Tuning a minibinder against a XerD-like recombinase

The starting design is a 66-residue minibinder that lays two helices and the loop between them against the Tyr recombinase domain of the XerD-like tyrosine recombinase from Streptococcus mutans serotype c. Every structure and binding outcome here is predicted by computer, and none comes from an experiment.

Target sequence: PLLTPAYQEVDLSVLYRKIGDSKGQLIALLIVELGLSPSEIIQLKWENIALEFQVLTIVNEKVMRILEIPQLLLPYLEGEHKAVYLFDNKGEAYSRQWLFQKLNYYLASVDLSQMTAQKLREQYIIKEKNKGTAILDLTRKLGLKSPVTLEKYFKN

Starting binder: MPLSRKERVAEFLAFLRRQARDFRGKVASSRRAMFGGGDDDDDDDRTFRIDADQLIEIIDAILSDD

Modelled complex:
Amino acid sequence: PLLTPAYQEVDLSVLYRKIGDSKGQLIALLIVELGLSPSEIIQLKWENIALEFQVLTIVNEKVMRILEIPQLLLPYLEGEHKAVYLFDNKGEAYSRQWLFQKLNYYLASVDLSQMTAQKLREQYIIKEKNKGTAILDLTRKLGLKSPVTLEKYFKN
Amino acid sequence: MPLSRKERVAEFLAFLRRQARDFRGKVASSRRAMFGGGDDDDDDDRTFRIDADQLIEIIDAILSDD
Repeated sequence: PLLTPAYQEVDLSVLYRKIGDSKGQLIALLIVELGLSPSEIIQLKWENIALEFQVLTIVNEKVMRILEIPQLLLPYLEGEHKAVYLFDNKGEAYSRQWLFQKLNYYLASVDLSQMTAQKLREQYIIKEKNKGTAILDLTRKLGLKSPVTLEKYFKN
Repeated sequence: MPLSRKERVAEFLAFLRRQARDFRGKVASSRRAMFGGGDDDDDDDRTFRIDADQLIEIIDAILSDD
């Protein structure tokens, strides 16, 4: 067949190395492990997280969904929860610009300057597909209204 | 004293109820701010999504014998 897989998993093992309190690392992990968008990440509140059940809720303008928290993320979410937002700017959410700045700085520091938030979210999609997740289930996990934007990853 | 399985399920449902109410409250506030325009704002696309299989998995984890 002429179809060479255009969407392949990239070696992102460096994202999982223990690095102190790097906000950029946590942002990258939220994208690659949960498929969150930048807007969803800056709006995530501690009240949306229920660690005792290992779940969190994600809200965008049209969809609220519940996601299981991967085990590897739990250490980043433990501790005191007096702030409003996971990434808290004195009680307010940061901007998407702030998020891109933190993410891109971190990615450059680990020699992944070619990666972007979009490419990290694509890696989440590719990993889920390779694990056998059906397109409609992935549509729901990503908070999408339809599978249309995912169809290119599932073509064969 | 650790919570019973019944109490843990109740706490999970309370968490979900709070999340859903907060989401619905955003809709009510938006509609109130749109005075004079009537009720033509299309919120039909707004959904709270929990897959039945996902919900079962979470509840089963709470009720796990191990």

The binder's first helix presents F12, F15, Q19 and F23 to the target's strands and the neighboring stretch from E47 to F53. Its loop runs alongside one strand, making backbone hydrogen bonds with target K62 and M64. From its second helix, I58 and I62 cover a hydrophobic patch formed by target F53, V55 and I66. Each new design is made from the incumbent, the best so far, and compared with it.

What does R46K do at a loop position where arginine only grazes target E61 and K62? The design scores level with the incumbent and is set aside. Lysine just brushes target K62, so trading one positive side chain for another at the rim probably changes little.

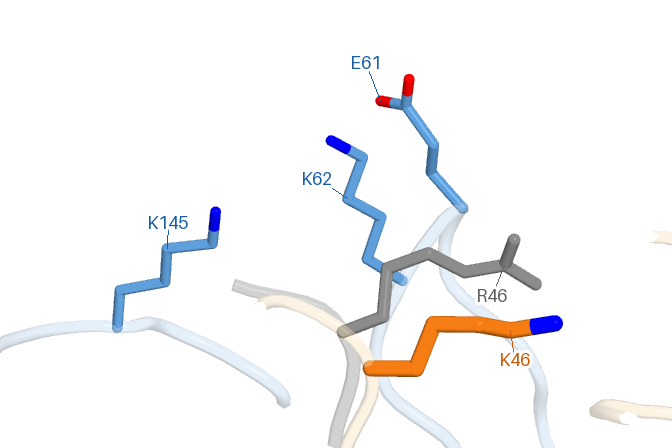
R46K is shown with the old side chain in gray, the new one in orange, and target E61, K62 and K145 in blue. Here and below, any dashes link polar atoms that lie close in one sampled model; the text goes by what most predictions agree on, which may be fewer bonds.

How does F15W/Q19N fare in the first helix? F15 rests against target N48, I49, A50 and T57. Q19 hydrogen-bonds to target N48, T57 and the backbone of E47, and lies against M64. The pair scores below the incumbent, and the binder can no longer be placed reliably. Either the larger ring or the shorter amide could be responsible.

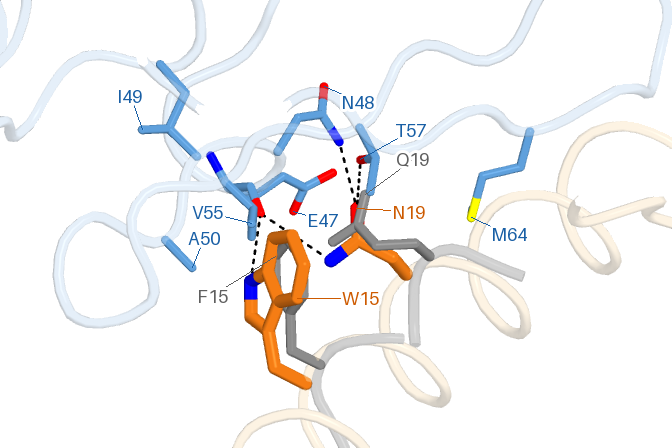
F15W/Q19N is shown with target E47, N48, A50, T57 and M64.

What happens with R49T? This loop arginine leans on target V63 and the similarly charged K145, hydrogen-bonds to the backbone of target L144, and pairs its own backbone with that of target M64. The result is about even, so the incumbent stays. Threonine keeps only the backbone pairing, while binder F15 picks up target V55. The arginine's side-chain contacts appear dispensable.

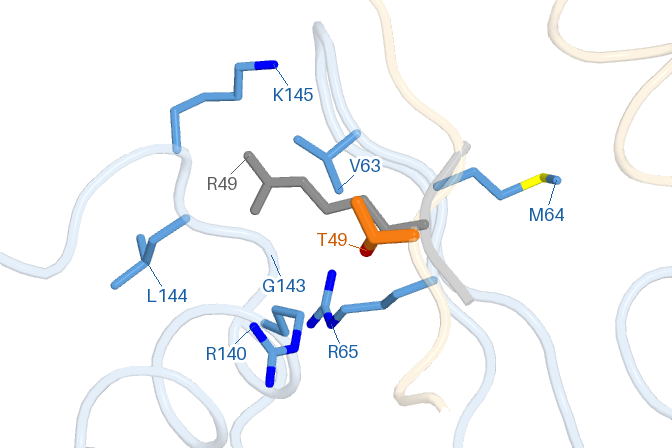
R49T is shown beside target V63, M64, L144 and K145.

What if both of those arginines, the one near target K62 and the one against target V63, become amides in R46N/R49Q? This design ties with the incumbent and is not kept. N46 settles against target K62, and Q49 retains target V63 and the backbone bond to M64. Simply removing positive charge from these sites seems to offer little.

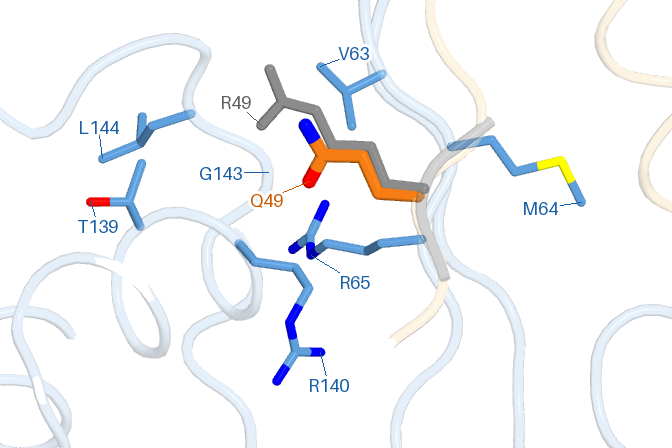
R49Q is shown near target V63, M64, R140 and L144.

Does D45E matter, given that this loop aspartate forms a salt bridge with target K62 and uses its backbone to hydrogen-bond to target K145? The design scores about the same, leaving the incumbent in place. Glutamate only skims target K62, which suggests that the original interactions contribute little.

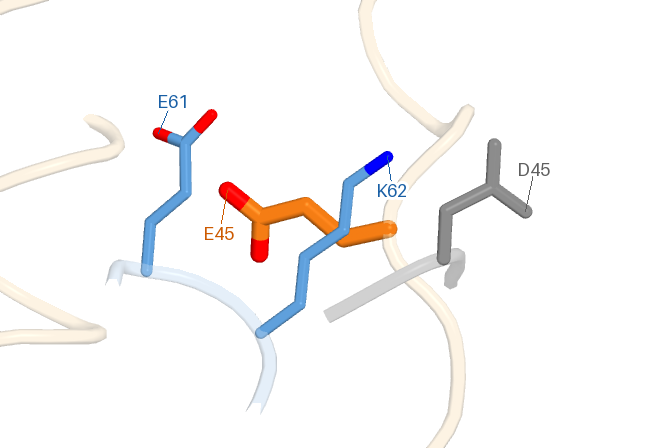
D45E is shown near target E61 and K62, with the old binder laid onto the new pose.

What comes of Q19Y, which puts a ring where glutamine hydrogen-bonds to target E47, N48 and T57? It scores below the incumbent and yields no dependable binding pose. A glutamine amide can donate and accept hydrogen bonds in a compact space, and the bulkier tyrosine probably cannot reproduce that geometry.

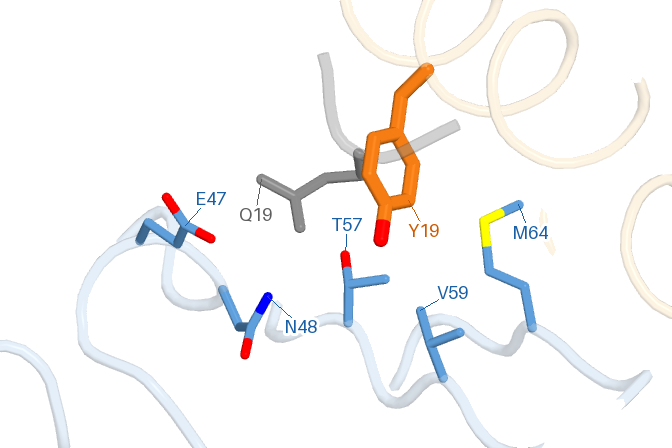
Q19Y is shown among target E47, N48, T57 and M64.

How about Q19E/F23H, which turns that same amide into an acid and replaces the phenylalanine lying on target V59 and M64? The design falls below the incumbent, with its placement uncertain. Charged glutamate cannot donate a hydrogen bond to a backbone carbonyl, and histidine is more polar than phenylalanine. Both are plausible costs, but their effects cannot be separated here.

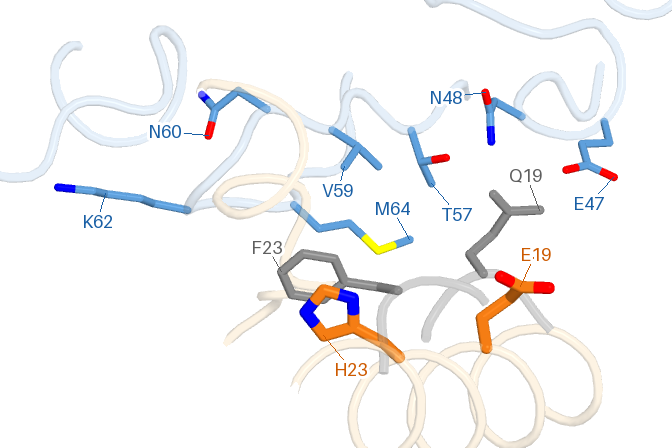
Q19E/F23H is laid onto the earlier design's pose beside target E47, N48, T57, V59 and M64.

Where does E11S/F15I land? E11 touches target F53 near the negatively charged E52, and F15 covers the patch around target A50 and T57. It scores below the incumbent, and no trustworthy pose emerges. Branched isoleucine may cover that patch less well than a flat ring, although the serine could also contribute.

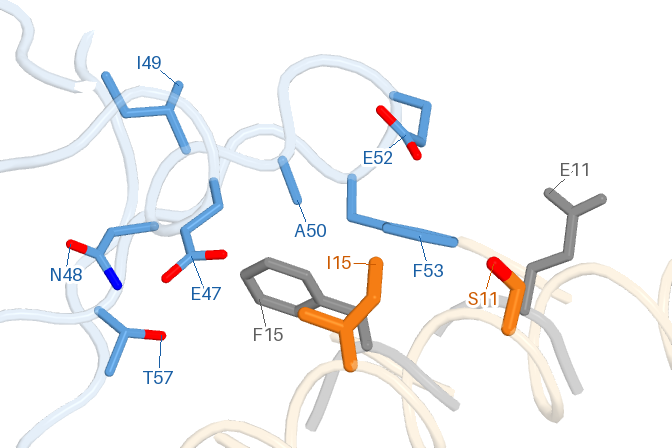
E11S/F15I is shown with target N48, A50, E52, F53 and T57.

What does F15W do alone, enlarging the ring that meets target N48, I49, A50 and T57? This design scores above the incumbent and takes its place. Tryptophan contacts target N48, A50, V55, L56, T57 and I66 and hydrogen-bonds to the backbone of E47, while binder D51 stops leaning on target R140. The indole's broader face and NH donor likely suit this partly polar patch. Since F15W/Q19N differs only at position 19, its setback points to the asparagine.

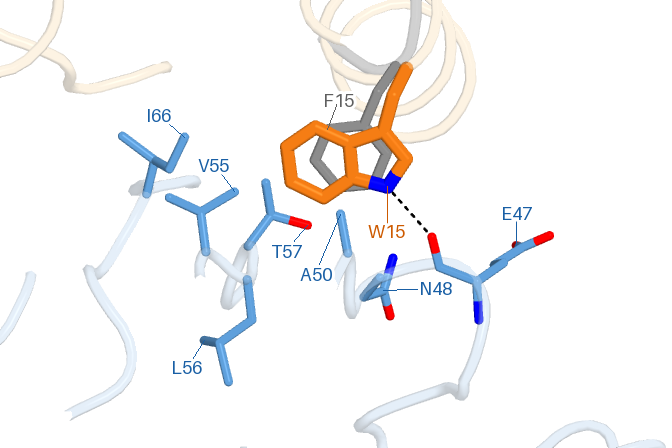
F15W is shown among target E47, N48, V55, L56, T57 and I66.

With W15 carried forward, what does D45T/F48Y do to the loop? D45 is salt-bridged to target K62, and F48 sits against target M64. The pair scores below the incumbent. T45 has no lasting contact, and Y48 scarcely reaches target M64. Binder T47 loses its backbone bond to target K62, and binder F12 and W15 give up target I66 as binder L16 gains it. The interface seems to shift, though neither substitution can be singled out.

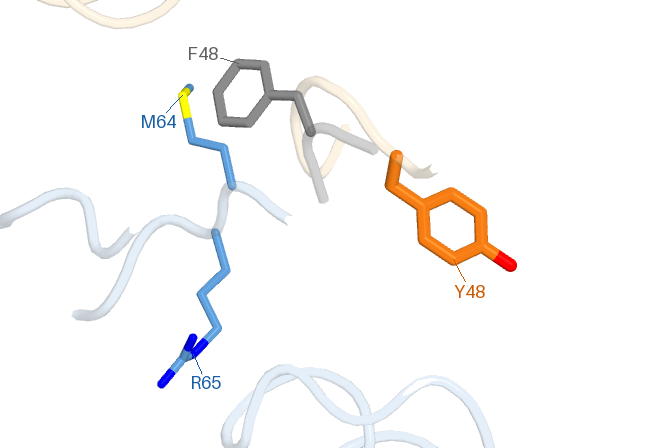
F48Y is shown next to target M64 and R65.

What follows from R8F/V27I, where R8 lightly touches target E52 and F53 and V27 just reaches target E61? The design scores far below the incumbent and has no reliable pose. Such faint original contacts do not explain so large a drop.

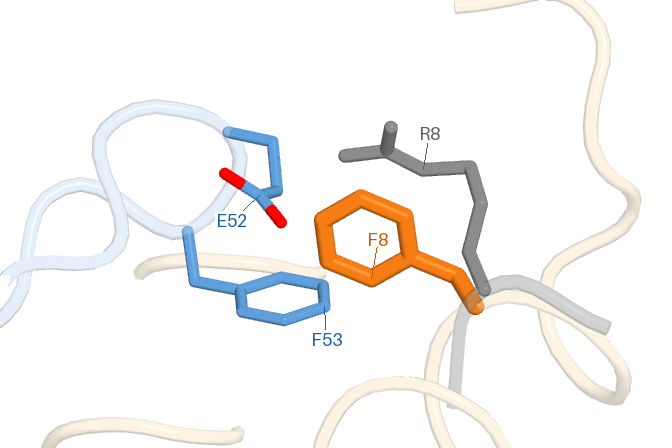
R8F is shown near target E52 and F53.

And E11A/V27I, which repeats the valine substitution while trimming the glutamate that rests on target F53? It scores on a par with the incumbent and is not adopted. A11 hardly meets target F53, and I27 has no stable partner. Binder R46 now lies against target E61 and K62, and binder D51 against target R140. Because V27I is tolerated here, R8F becomes the likelier cause of the previous drop.

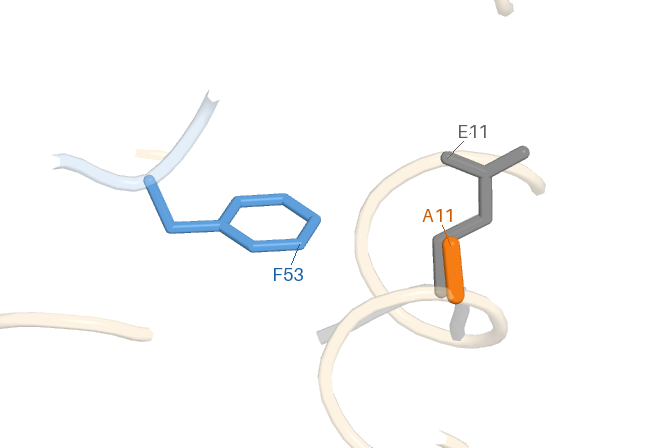
E11A is shown beside target F53.

What is the effect of R49D/A61K? R49 contacts target V63 and the backbones of M64 and L144, whereas A61, in the second helix, has no consistent contact. The pair scores above the incumbent, and both substitutions are kept. D49 preserves the backbone bond to target M64 and forms a salt bridge with target R140, while K61 forms one with target E68. The backbone of binder D45 also regains target K145. Complementary charge is the likely benefit, but the share due to each substitution is unknown.

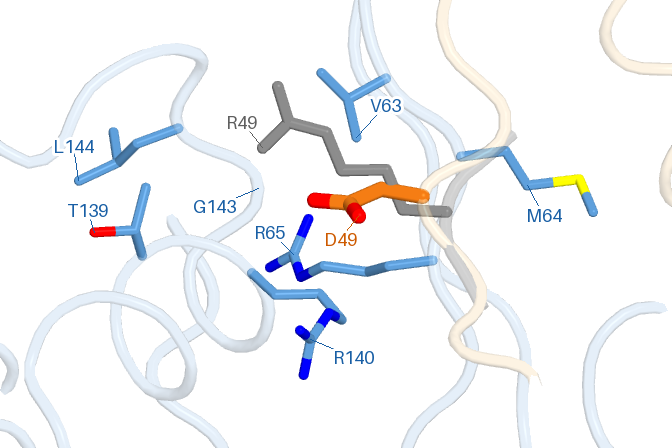
R49D is shown with target V63, M64, R65 and R140.

How does this incumbent respond to Q19Y/D51E? Q19 still bonds to target E47, N48 and T57, and D51 lies against target R140. The score ends up far below the incumbent's, with no convincing placement of the binder. Q19Y has already cost ground alone, so losing the glutamine's hydrogen bonds is the leading explanation, though D51E may add to it.

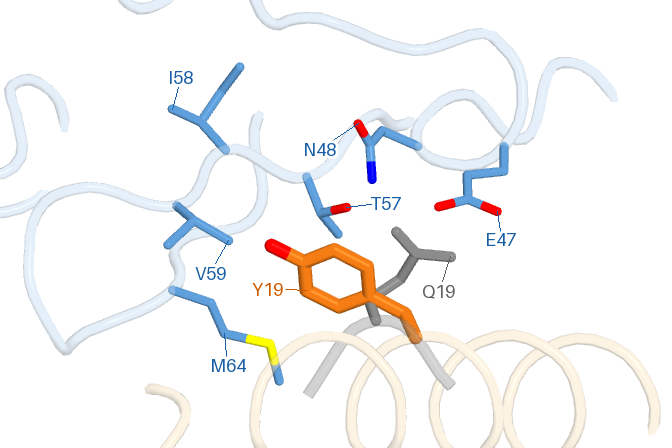
Q19Y is shown with target E47, N48, T57, V59 and M64.

What about F23I/D51E, with F23 spanning target V59, V63 and M64 and D51 touching target R140? This design comes in below the incumbent. I23 holds target V59 and M64 but loses V63, and E51 gains a salt bridge with target R140. Binder W15 adds target I49, while binder D45 and T47 lose hydrogen bonds to target K145. Reduced hydrophobic coverage or a disturbed loop may outweigh the new charge pair.

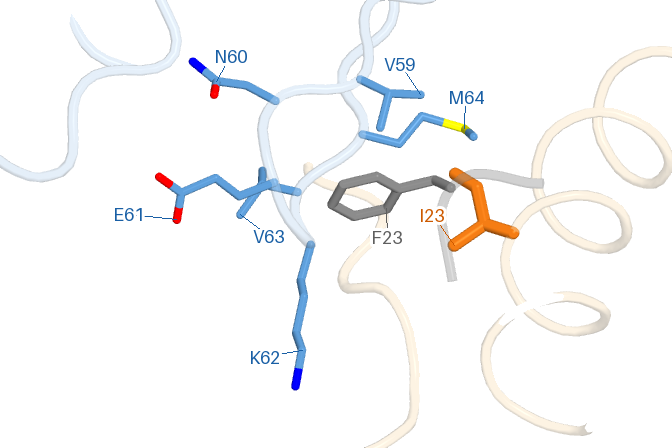
F23I is shown beside target V59, K62, V63 and M64.

Does A20K/R46A make a difference, when A20 only brushes target M64 and R46 grazes target E61 and K62? It scores above the incumbent and replaces it. K20 and A46 remain marginal, skimming target M64 and K62 respectively. Binder V27 now rests on target K62, while binder D45 and T47 lose their hydrogen bonds to target K145. These contacts offer no clear reason for the gain.

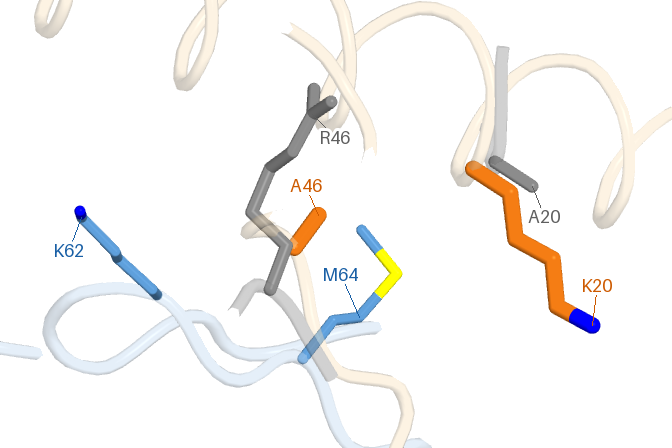
A20K/R46A is shown near target K62 and M64, with the old binder laid onto the new pose.

What does D49F do where aspartate lies against target R140 and pairs with the backbone of target M64? The design scores far below the incumbent. Phenylalanine keeps the backbone bond and contacts target V63 and R140, but binder V27 loses target K62, binder I50 loses target R65, and binder D51 comes close to the like-charged target D137. Arginine, threonine and glutamine score alike here in earlier designs, so the drop may reflect a bulky nonpolar ring unsettling the loop, the loss of a helpful negative charge, or both.

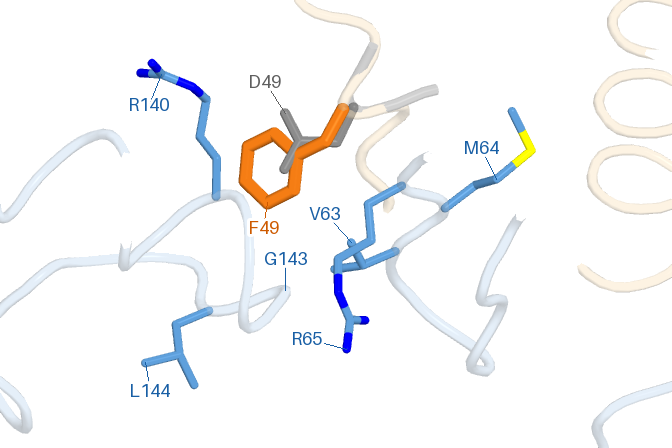
D49F is shown among target V63, M64, R65 and R140.

The best design overall carries F15W/A20K/R46A/R49D/A61K. It scores far above the starting design, and its interface is predicted with confidence.

Final binder: MPLSRKERVAEFLAWLRRQKRDFRGKVASSRRAMFGGGDDDDDDDATFDIDADQLIEIIDKILSDD

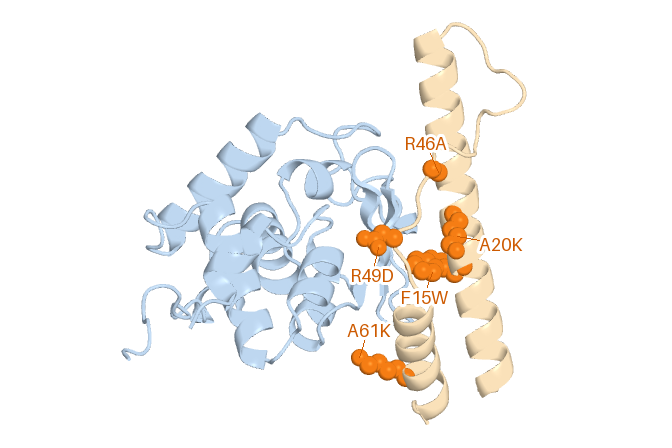
The whole final complex is shown with the target in pale blue, the binder in pale orange, and side chains that differ from the start as orange spheres.

The predictions favor a first helix with tryptophan at position 15, spread over target A50 and V55 through T57, and glutamine at 19, hydrogen-bonded to target E47, N48 and T57. The best model also keeps binder F23 and F48 around target M64, although neither is varied alone. Hydrophobic binder residues F12, I50, I58 and I62 cover target F53, V55 and I66, a role seen in the models but untested by substitution.

In the loop, the favored arrangement pairs the backbone at binder positions 47 and 49 with target K62 and M64. Aspartate at 49 near target R140 and lysine at 61 opposite target E68 are favored together, though only the lysine's salt bridge persists in the final model. Binder K20 and A46 are likewise favored as a pair, for unclear reasons. The predictions argue against replacing Q19 or putting phenylalanine at 49 and, less certainly, against phenylalanine at 8, isoleucine at 15, and smaller or more polar side chains at 23.